The target is the head-tail joining protein from Jeongeupia.

Target sequence: MGSPADRHLYGSLRSLLRTFGEPAVLDDGTVIRVLFDAPVKLEGLPGGISLVDNLPTARYRLADLPAGTTTLHRRLITLRGQTWLVANVEPGDDGTERAQLGVRS

Starting binder sequence: SYEEEEKKAKKEMIKQLKDLLKDILKELKKIFKGSKKRKKKLKKLDKALKKALKKADEAESIDDVRDIMNKVINYLFDFLNEVSEEEEEN

Co-folded model of the target and the binder:
Amino acid sequence: MGSPADRHLYGSLRSLLRTFGEPAVLDDGTVIRVLFDAPVKLEGLPGGISLVDNLPTARYRLADLPAGTTTLHRRLITLRGQTWLVANVEPGDDGTERAQLGVRS
Amino acid sequence: SYEEEEKKAKKEMIKQLKDLLKDILKELKKIFKGSKKRKKKLKKLDKALKKALKKADEAESIDDVRDIMNKVINYLFDFLNEVSEEEEEN
Repeated sequence: MGSPADRHLYGSLRSLLRTFGEPAVLDDGTVIRVLFDAPVKLEGLPGGISLVDNLPTARYRLADLPAGTTTLHRRLITLRGQTWLVANVEPGDDGTERAQLGVRS
Repeated sequence: SYEEEEKKAKKEMIKQLKDLLKDILKELKKIFKGSKKRKKKLKKLDKALKKALKKADEAESIDDVRDIMNKVINYLFDFLNEVSEEEEEN
């Protein structure tokens, strides 16, 4: 069981997420706030291939999800002017979910 | 001008981030007092946060500062989650 200080720190981090997160629109029109993180893409050497090791991610508070919704896995979200598929999720005991975002064409 | 307003917004965002990180580090120092292992991890965290803040100060746009801020906050979630998992294993 975490200490009271640990619960306070997680509460503070969730508050930072709400304060500094940017709007994402769910496929039902609900607006939530997310921390978007797009990893740096690396180009290969001459004759190599472009490698994208990590998909972009979005982290959001589970408390912000619509009633009856426990995960955004396989849902669509619109963020930074683009529609993304939530391809995978990392549920955490920290009250957030971190989604790996797939690009739609 | 647009450029002056963006510079103002950028500076304010960095100030808010610095203040919040200072508070979080203060709380972590209290919690980790008595554990050499966790104090070592806290030093690594402090170094990483200072590096991120330097990059934010050097960034030319508010969008770049936002990207750095997002990485910092995600890093803090991952840091606390890692520390909590180590507690369960011990």

Every structure and every effect on binding described here is a computed estimate from modeled complexes, and none has been tested by experiment.

### Ile24→Tyr

The modeled complex suggests that Ile24→Tyr, versus the template, tightens binding to the target. Position 24 lies on the binder's first helix. There, Ile24 makes only marginal contact with the target's Leu9, Leu13 and Leu16. Tyr24 packs against Leu9, Ser12 and Leu13, and its side chain hydrogen-bonds to the backbone of Leu9. Two contacts elsewhere disappear: binder Glu27 with Leu9, and binder Ser84 with Tyr10. The larger aromatic side chain probably covers this mostly nonpolar helical surface better. Tyr24 enters the template.

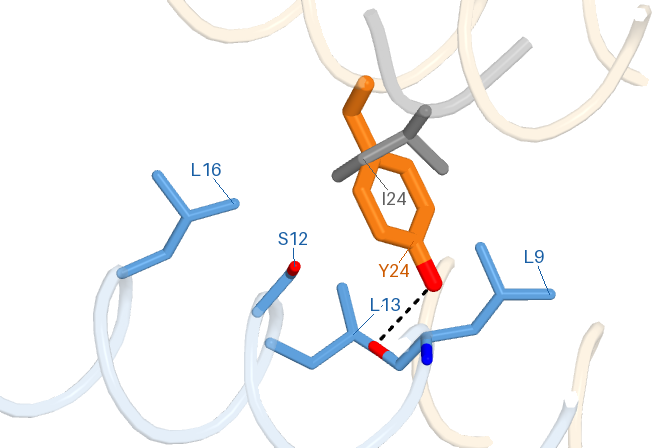
Ile24→Tyr in close-up, with the old side chain in gray, the new one in orange and the target's Leu9, Ser12, Leu13 and Leu16 in blue. Dashes in these pictures mark polar contacts in a single prediction; only those that persist from model to model count as bonds in the text.

### Phe77→Gln

For the Phe77→Gln variant, predicted affinity for the target relative to the template falls, and by a large margin. Phe77, on the binder's third helix, packs against the target's Leu13, Arg14, Leu17, Arg59, Asp94 and Thr96, a pocket shared by helix, strand and loop residues. The model does not settle on a position for Gln77, so no replacement contacts can be read with confidence. The likely reason for the drop is the loss of a large aromatic side chain from a site lined partly by leucines. The template keeps Phe77.

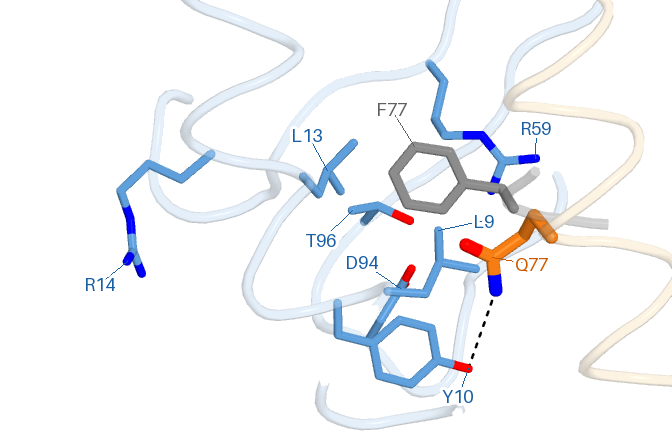
Phe77→Gln beside the target's Leu9, Tyr10, Leu13, Arg14, Arg59, Asp94 and Thr96.

### Ser84→Val

It is through Ser84→Val that the binder is modified, and its predicted affinity for the target rises. Position 84 is near the end of the third helix. In the template, Ser84 only grazes the target's Asp6 and Tyr10, whereas Val84 packs against both. The backbone hydrogen bond from binder Leu80 to Tyr10 is lost, yet the prediction still improves. A plausible reason is that valine offers more nonpolar surface than serine to the ring of Tyr10. Val84 joins Tyr24 in the template.

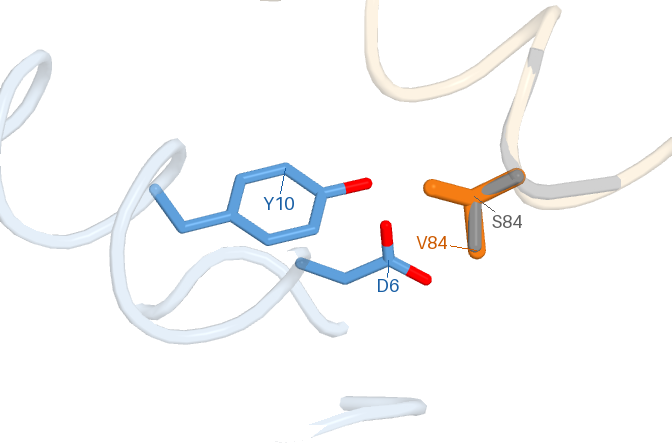
Ser84→Val next to the target's Asp6 and Tyr10.

### Leu17→Phe

The Leu17→Phe variant is a keeper, predicted to bind the target better than the template does. Binder Leu17, on the first helix, has no steady contact with the target; Phe17 packs against the target's Phe20. Elsewhere, binder Arg66 now packs against Glu22, and binder Glu88 gains a side-chain hydrogen bond to the backbone of Met1. The larger aromatic side chain probably helps by reaching a target residue that leucine does not, although the other gains may contribute. Phe17 is carried forward.

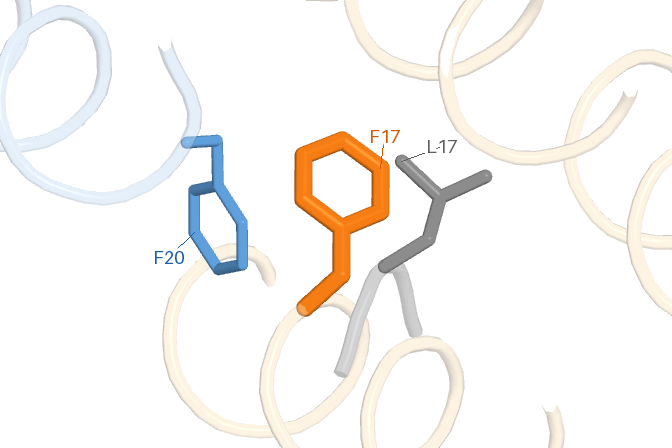
Leu17→Phe on the binder, facing the target's Phe20.

### Asp63→Asn + Arg66→Tyr + Asn70→Ala + Val72→Ile

The modeled complex suggests that Asp63→Asn + Arg66→Tyr + Asn70→Ala + Val72→Ile, versus the template, tightens binding to the target. All four positions are on the third helix. Asp63 has no steady contact, while Asn63 packs against the target's Arg80 and hydrogen-bonds to it through the binder's backbone. Arg66 packs against Glu22; Tyr66 packs against both Gly21 and Glu22. Asn70 packs against Leu35 and Phe36 and hydrogen-bonds to Glu22 and to the backbone of Phe36, whereas Ala70 keeps only the packing on Leu35. Position 72 lacks steady contact before and after.

Other contacts shift as well. Tyr24 gains packing on Leu16, while binder Leu20 loses its own contact there, Lys71 loses a hydrogen bond to the backbone of Ala38, and Ile73 no longer packs against Phe20. Removing a negative charge near Arg80 may help, but the mutations arrive together and their shares cannot be separated. All four enter the template.

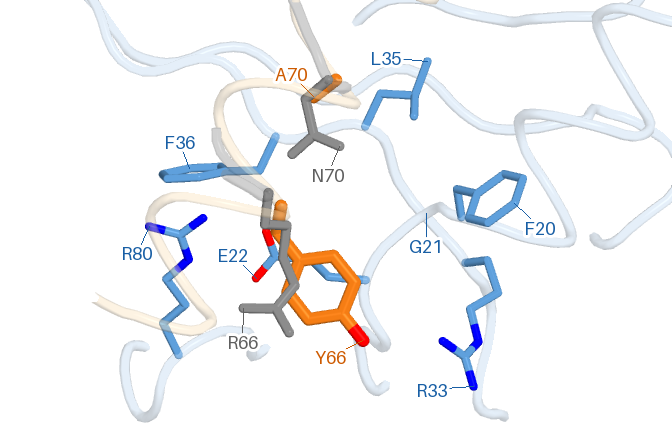
Asn70→Ala and Arg66→Tyr among the target's Phe20, Gly21, Glu22, Arg33, Leu35, Phe36 and Arg80.

### Tyr24→Phe

For the Tyr24→Phe variant, predicted affinity for the target relative to the template stays level. Tyr24 packs against Leu9, Ser12, Leu13 and Leu16 and hydrogen-bonds to the backbone of Leu9. Phe24 keeps all the packing and loses only the hydrogen bond. This suggests that the aromatic ring matters more here than the hydroxyl group. With nothing gained, the template retains Tyr24.

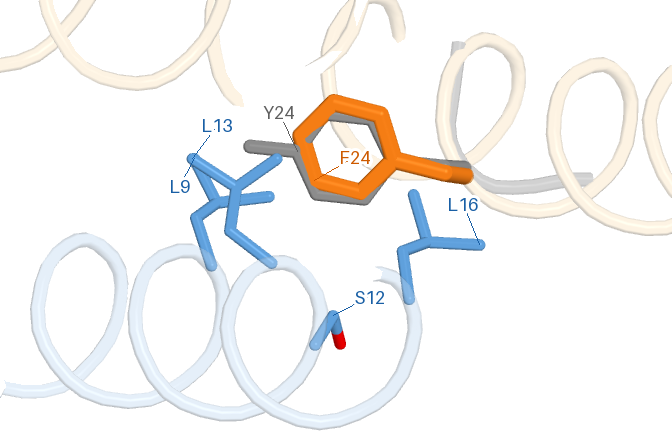
Tyr24→Phe over the target's Leu9, Ser12, Leu13 and Leu16.

### Arg38→Gly

It is through Arg38→Gly that the binder is modified, and its predicted affinity for the target holds steady. Arg38, on the short second helix, forms a salt bridge with the target's Asp6. Gly38 has no side chain to replace it and makes no steady contact. Binder Ile31 also loses its packing on Ala5, while Tyr66 gains packing on Phe20 and Leu80 on Leu13. The salt bridge may contribute little, or the new packing may offset its loss; the contacts cannot distinguish the two. Arg38 stays.

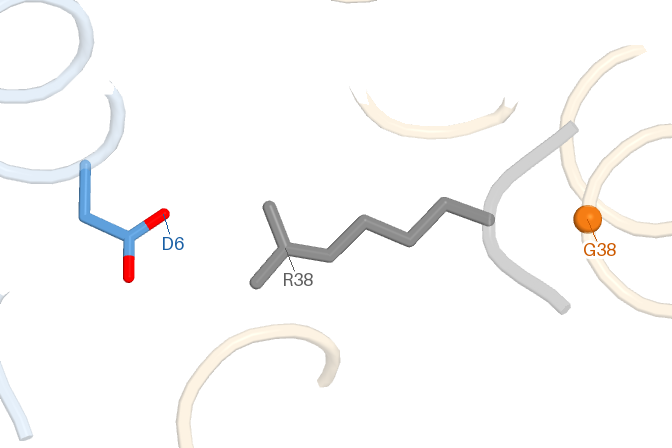
Arg38→Gly near the target's Asp6.

### Phe77→Lys

The Phe77→Lys variant is one to drop, predicted to bind the target much worse than the template does. Phe77 packs against Leu13, Arg14, Leu17, Arg59, Asp94 and Thr96 of the target. Lys77 retains packing only on Arg59 and Asp94. It forms a salt bridge with Asp94, but its positive charge also sits close to that of Arg59. Contacts made by binder Tyr24, Arg38 and Asn74 with Leu16, Asp6 and Leu35, respectively, are lost too. One new charge pair apparently cannot make up for the missing aromatic packing. Phe77 remains in the template.

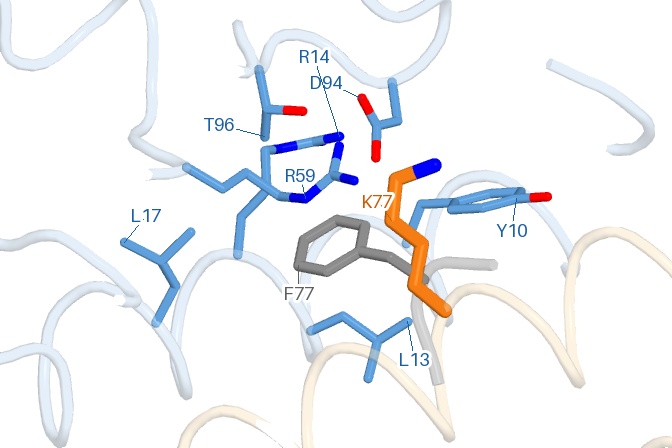
Phe77→Lys among the target's Tyr10, Leu13, Arg14, Leu17, Arg59, Asp94 and Thr96.

### Ile31→Leu

The modeled complex suggests that Ile31→Leu, versus the template, does not change binding to the target. Position 31 is towards the end of the first helix, where both Ile31 and Leu31 pack against the target's Ala5 and Leu9. The two side chains are equally nonpolar and nearly the same size, which probably explains the level result. Ile31 is kept.

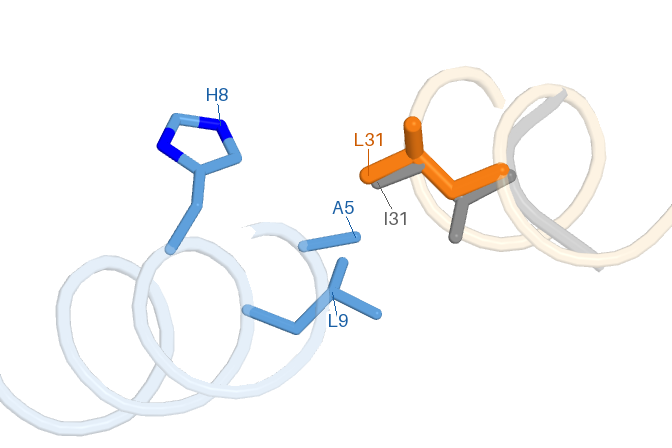
Ile31→Leu beside the target's Ala5, His8 and Leu9.

### Ala70→Trp

For the Ala70→Trp variant, predicted affinity for the target relative to the template falls. Ala70, on the third helix, packs only against Leu35. Trp70 does more on paper: it packs against Glu22, Leu35 and Phe36 and hydrogen-bonds to the backbone of Phe20. Binder Leu20 and Ile73 also gain contacts, with Leu16 and Phe20. In exchange, Asn63 loses both its packing on Arg80 and its backbone hydrogen bond to that residue, and Tyr24 loses its contact with Leu16. Tryptophan may simply be too bulky here, displacing neighboring contacts. The template keeps Ala70.

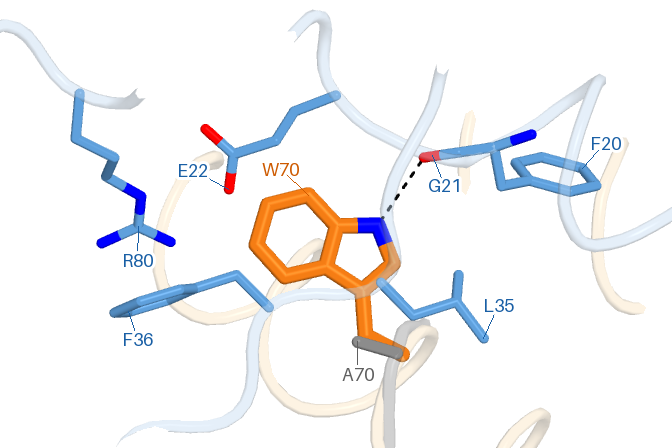
Ala70→Trp near the target's Phe20, Gly21, Glu22, Leu35, Phe36 and Arg80.

### Gln16→Asp

It is through Gln16→Asp that the binder is modified, and its predicted affinity for the target holds steady. Position 16 is on the first helix, and both Gln16 and Asp16 pack against the target's Phe20. Neither side chain forms a polar contact with the target, so the added negative charge seems to find neither a partner nor a strong opponent. Gln16 stays.

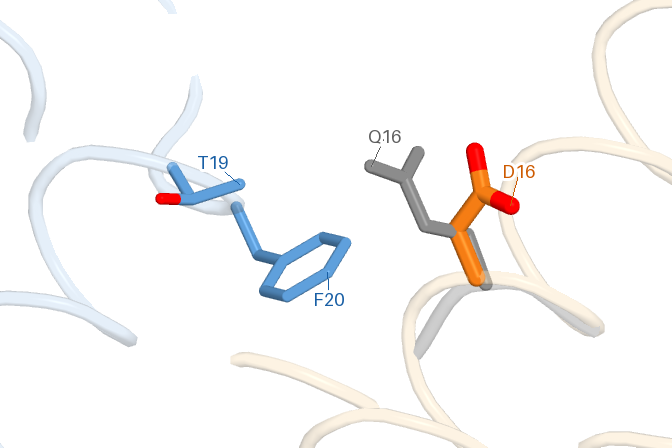
Gln16→Asp by the target's Thr19 and Phe20.

### Asp78→Arg

The Asp78→Arg variant brings no gain and no loss in predicted binding to the target. Asp78, on the third helix, forms salt bridges with the target's Arg59 and Arg98. Arg78 gives up both and instead hydrogen-bonds to the backbone of Pro46. Binder Lys51, Ala52 and Lys55 gain packing on Gly44, Leu45 and Leu42, respectively, while Asn74 loses its packing on Leu35. These new contacts may compensate for the lost charge pairs. Asp78 is retained.

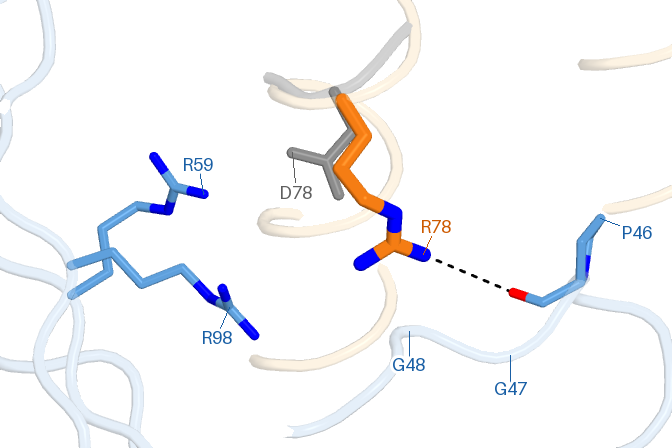
Asp78→Arg near the target's Pro46, Gly47, Gly48, Arg59 and Arg98.

### Asp78→Gln

The modeled complex suggests that Asp78→Gln, versus the template, does not change binding to the target. The salt bridges from Asp78 to Arg59 and Arg98 vanish again, and the uncharged Gln78 only skims Gly47, Gly48 and Ile49. Binder Ala52 gains packing on Leu42 and Leu45, and Lys55 on Leu42. As with arginine, contacts elsewhere may balance the loss. Asp78 stays in the template.

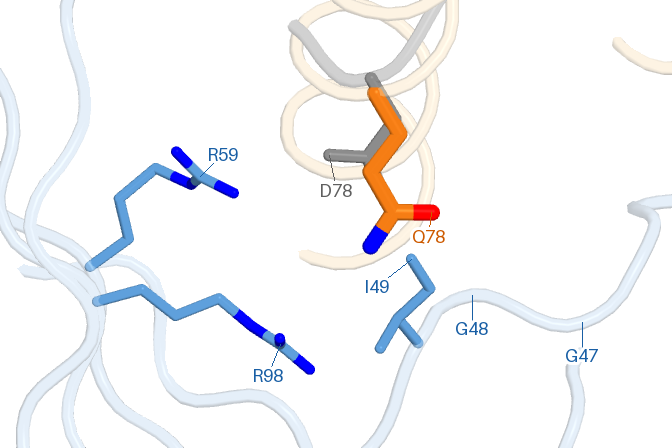
Asp78→Gln with the target's Gly47, Gly48, Ile49, Arg59 and Arg98.

### Glu88→Val

For the Glu88→Val variant, predicted affinity for the target relative to the template stays level. Glu88, near the binder's C-terminus, makes only slight contact with the target's Met1 and Gly2, and Val88 makes no steady contact at all. With so little interaction to lose, an unchanged prediction is unsurprising. Glu88 remains.

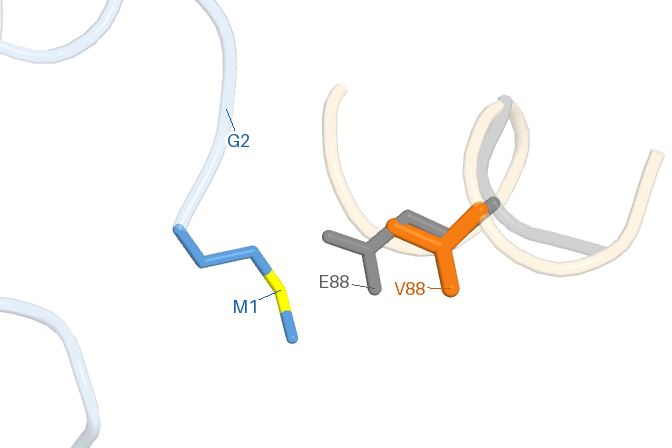
Glu88→Val close to the target's Met1 and Gly2.

### Gln16→Thr

It is through Gln16→Thr that the binder is modified, and its predicted affinity for the target holds steady. Like Gln16, the smaller Thr16 packs against the target's Phe20. This edge of the first helix seems to tolerate differences in both size and charge. The template keeps Gln16.

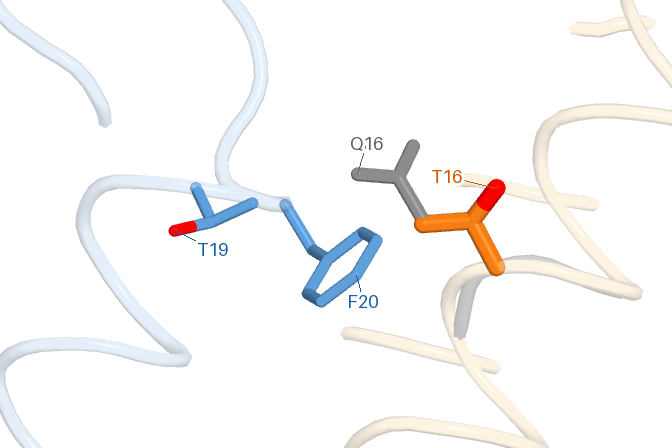
Gln16→Thr next to the target's Thr19 and Phe20.

### Leu20→Glu

The Leu20→Glu variant shows no gain and no loss in predicted binding to the target. Leu20, also on the first helix, packs against the target's Phe20, and Glu20 does the same. The nonpolar part of the glutamate side chain may be enough to preserve that contact. Leu20 is kept, and the final design stands as the template with Tyr24, Val84, Phe17, Asn63, Tyr66, Ala70 and Ile72. It is predicted to bind far better than the starting design.

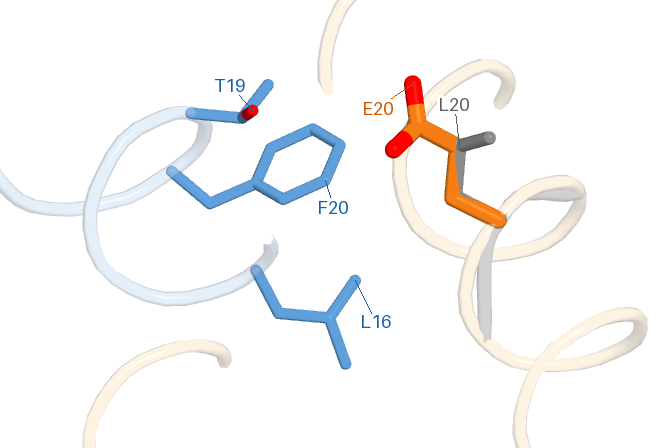
Leu20→Glu by the target's Leu16, Thr19 and Phe20.

Final design: SYEEEEKKAKKEMIKQFKDLLKDYLKELKKIFKGSKKRKKKLKKLDKALKKALKKADEAESINDVYDIMAKIINYLFDFLNEVVEEEEEN

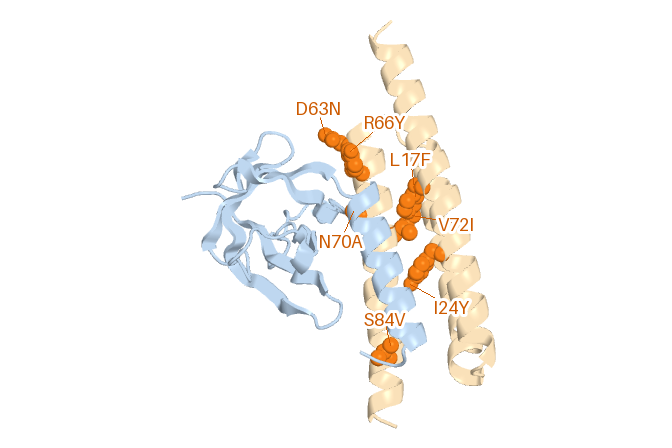
The whole final complex, with the target in pale blue, the binder in pale orange and the side chains that differ from the start shown as orange spheres.

### What this target wants from a binder

The predictions favor a binder that lays nonpolar and aromatic side chains from its first and third helices across the target's helical surface. Position 77 matters most among those tested: it calls for phenylalanine, and both a neutral polar and a positively charged replacement are predicted to be very costly. Position 24 wants an aromatic ring over Leu9, Ser12, Leu13 and Leu16, with or without a hydroxyl group. Phenylalanine at 17, against Phe20, and valine at 84, against Asp6 and Tyr10, are also favored over the original residues.

At position 70, a small alanine is preferred to tryptophan. Whether it improves on the original asparagine is unknown, because that mutation came with those at 63, 66 and 72, and only the group as a whole is supported.

Other positions are permissive. Residue 16 can be polar or acidic, 20 can be leucine or glutamate, and 31 can be isoleucine or leucine. The salt bridges from Arg38 and Asp78 look dispensable, although contacts gained elsewhere may mask their value. Position 88 appears to matter little.

The predictions therefore advise against trading the aromatic packing at 77 for polarity or charge, against forcing bulk into position 70, and against judging a mutation by the number of contacts it adds.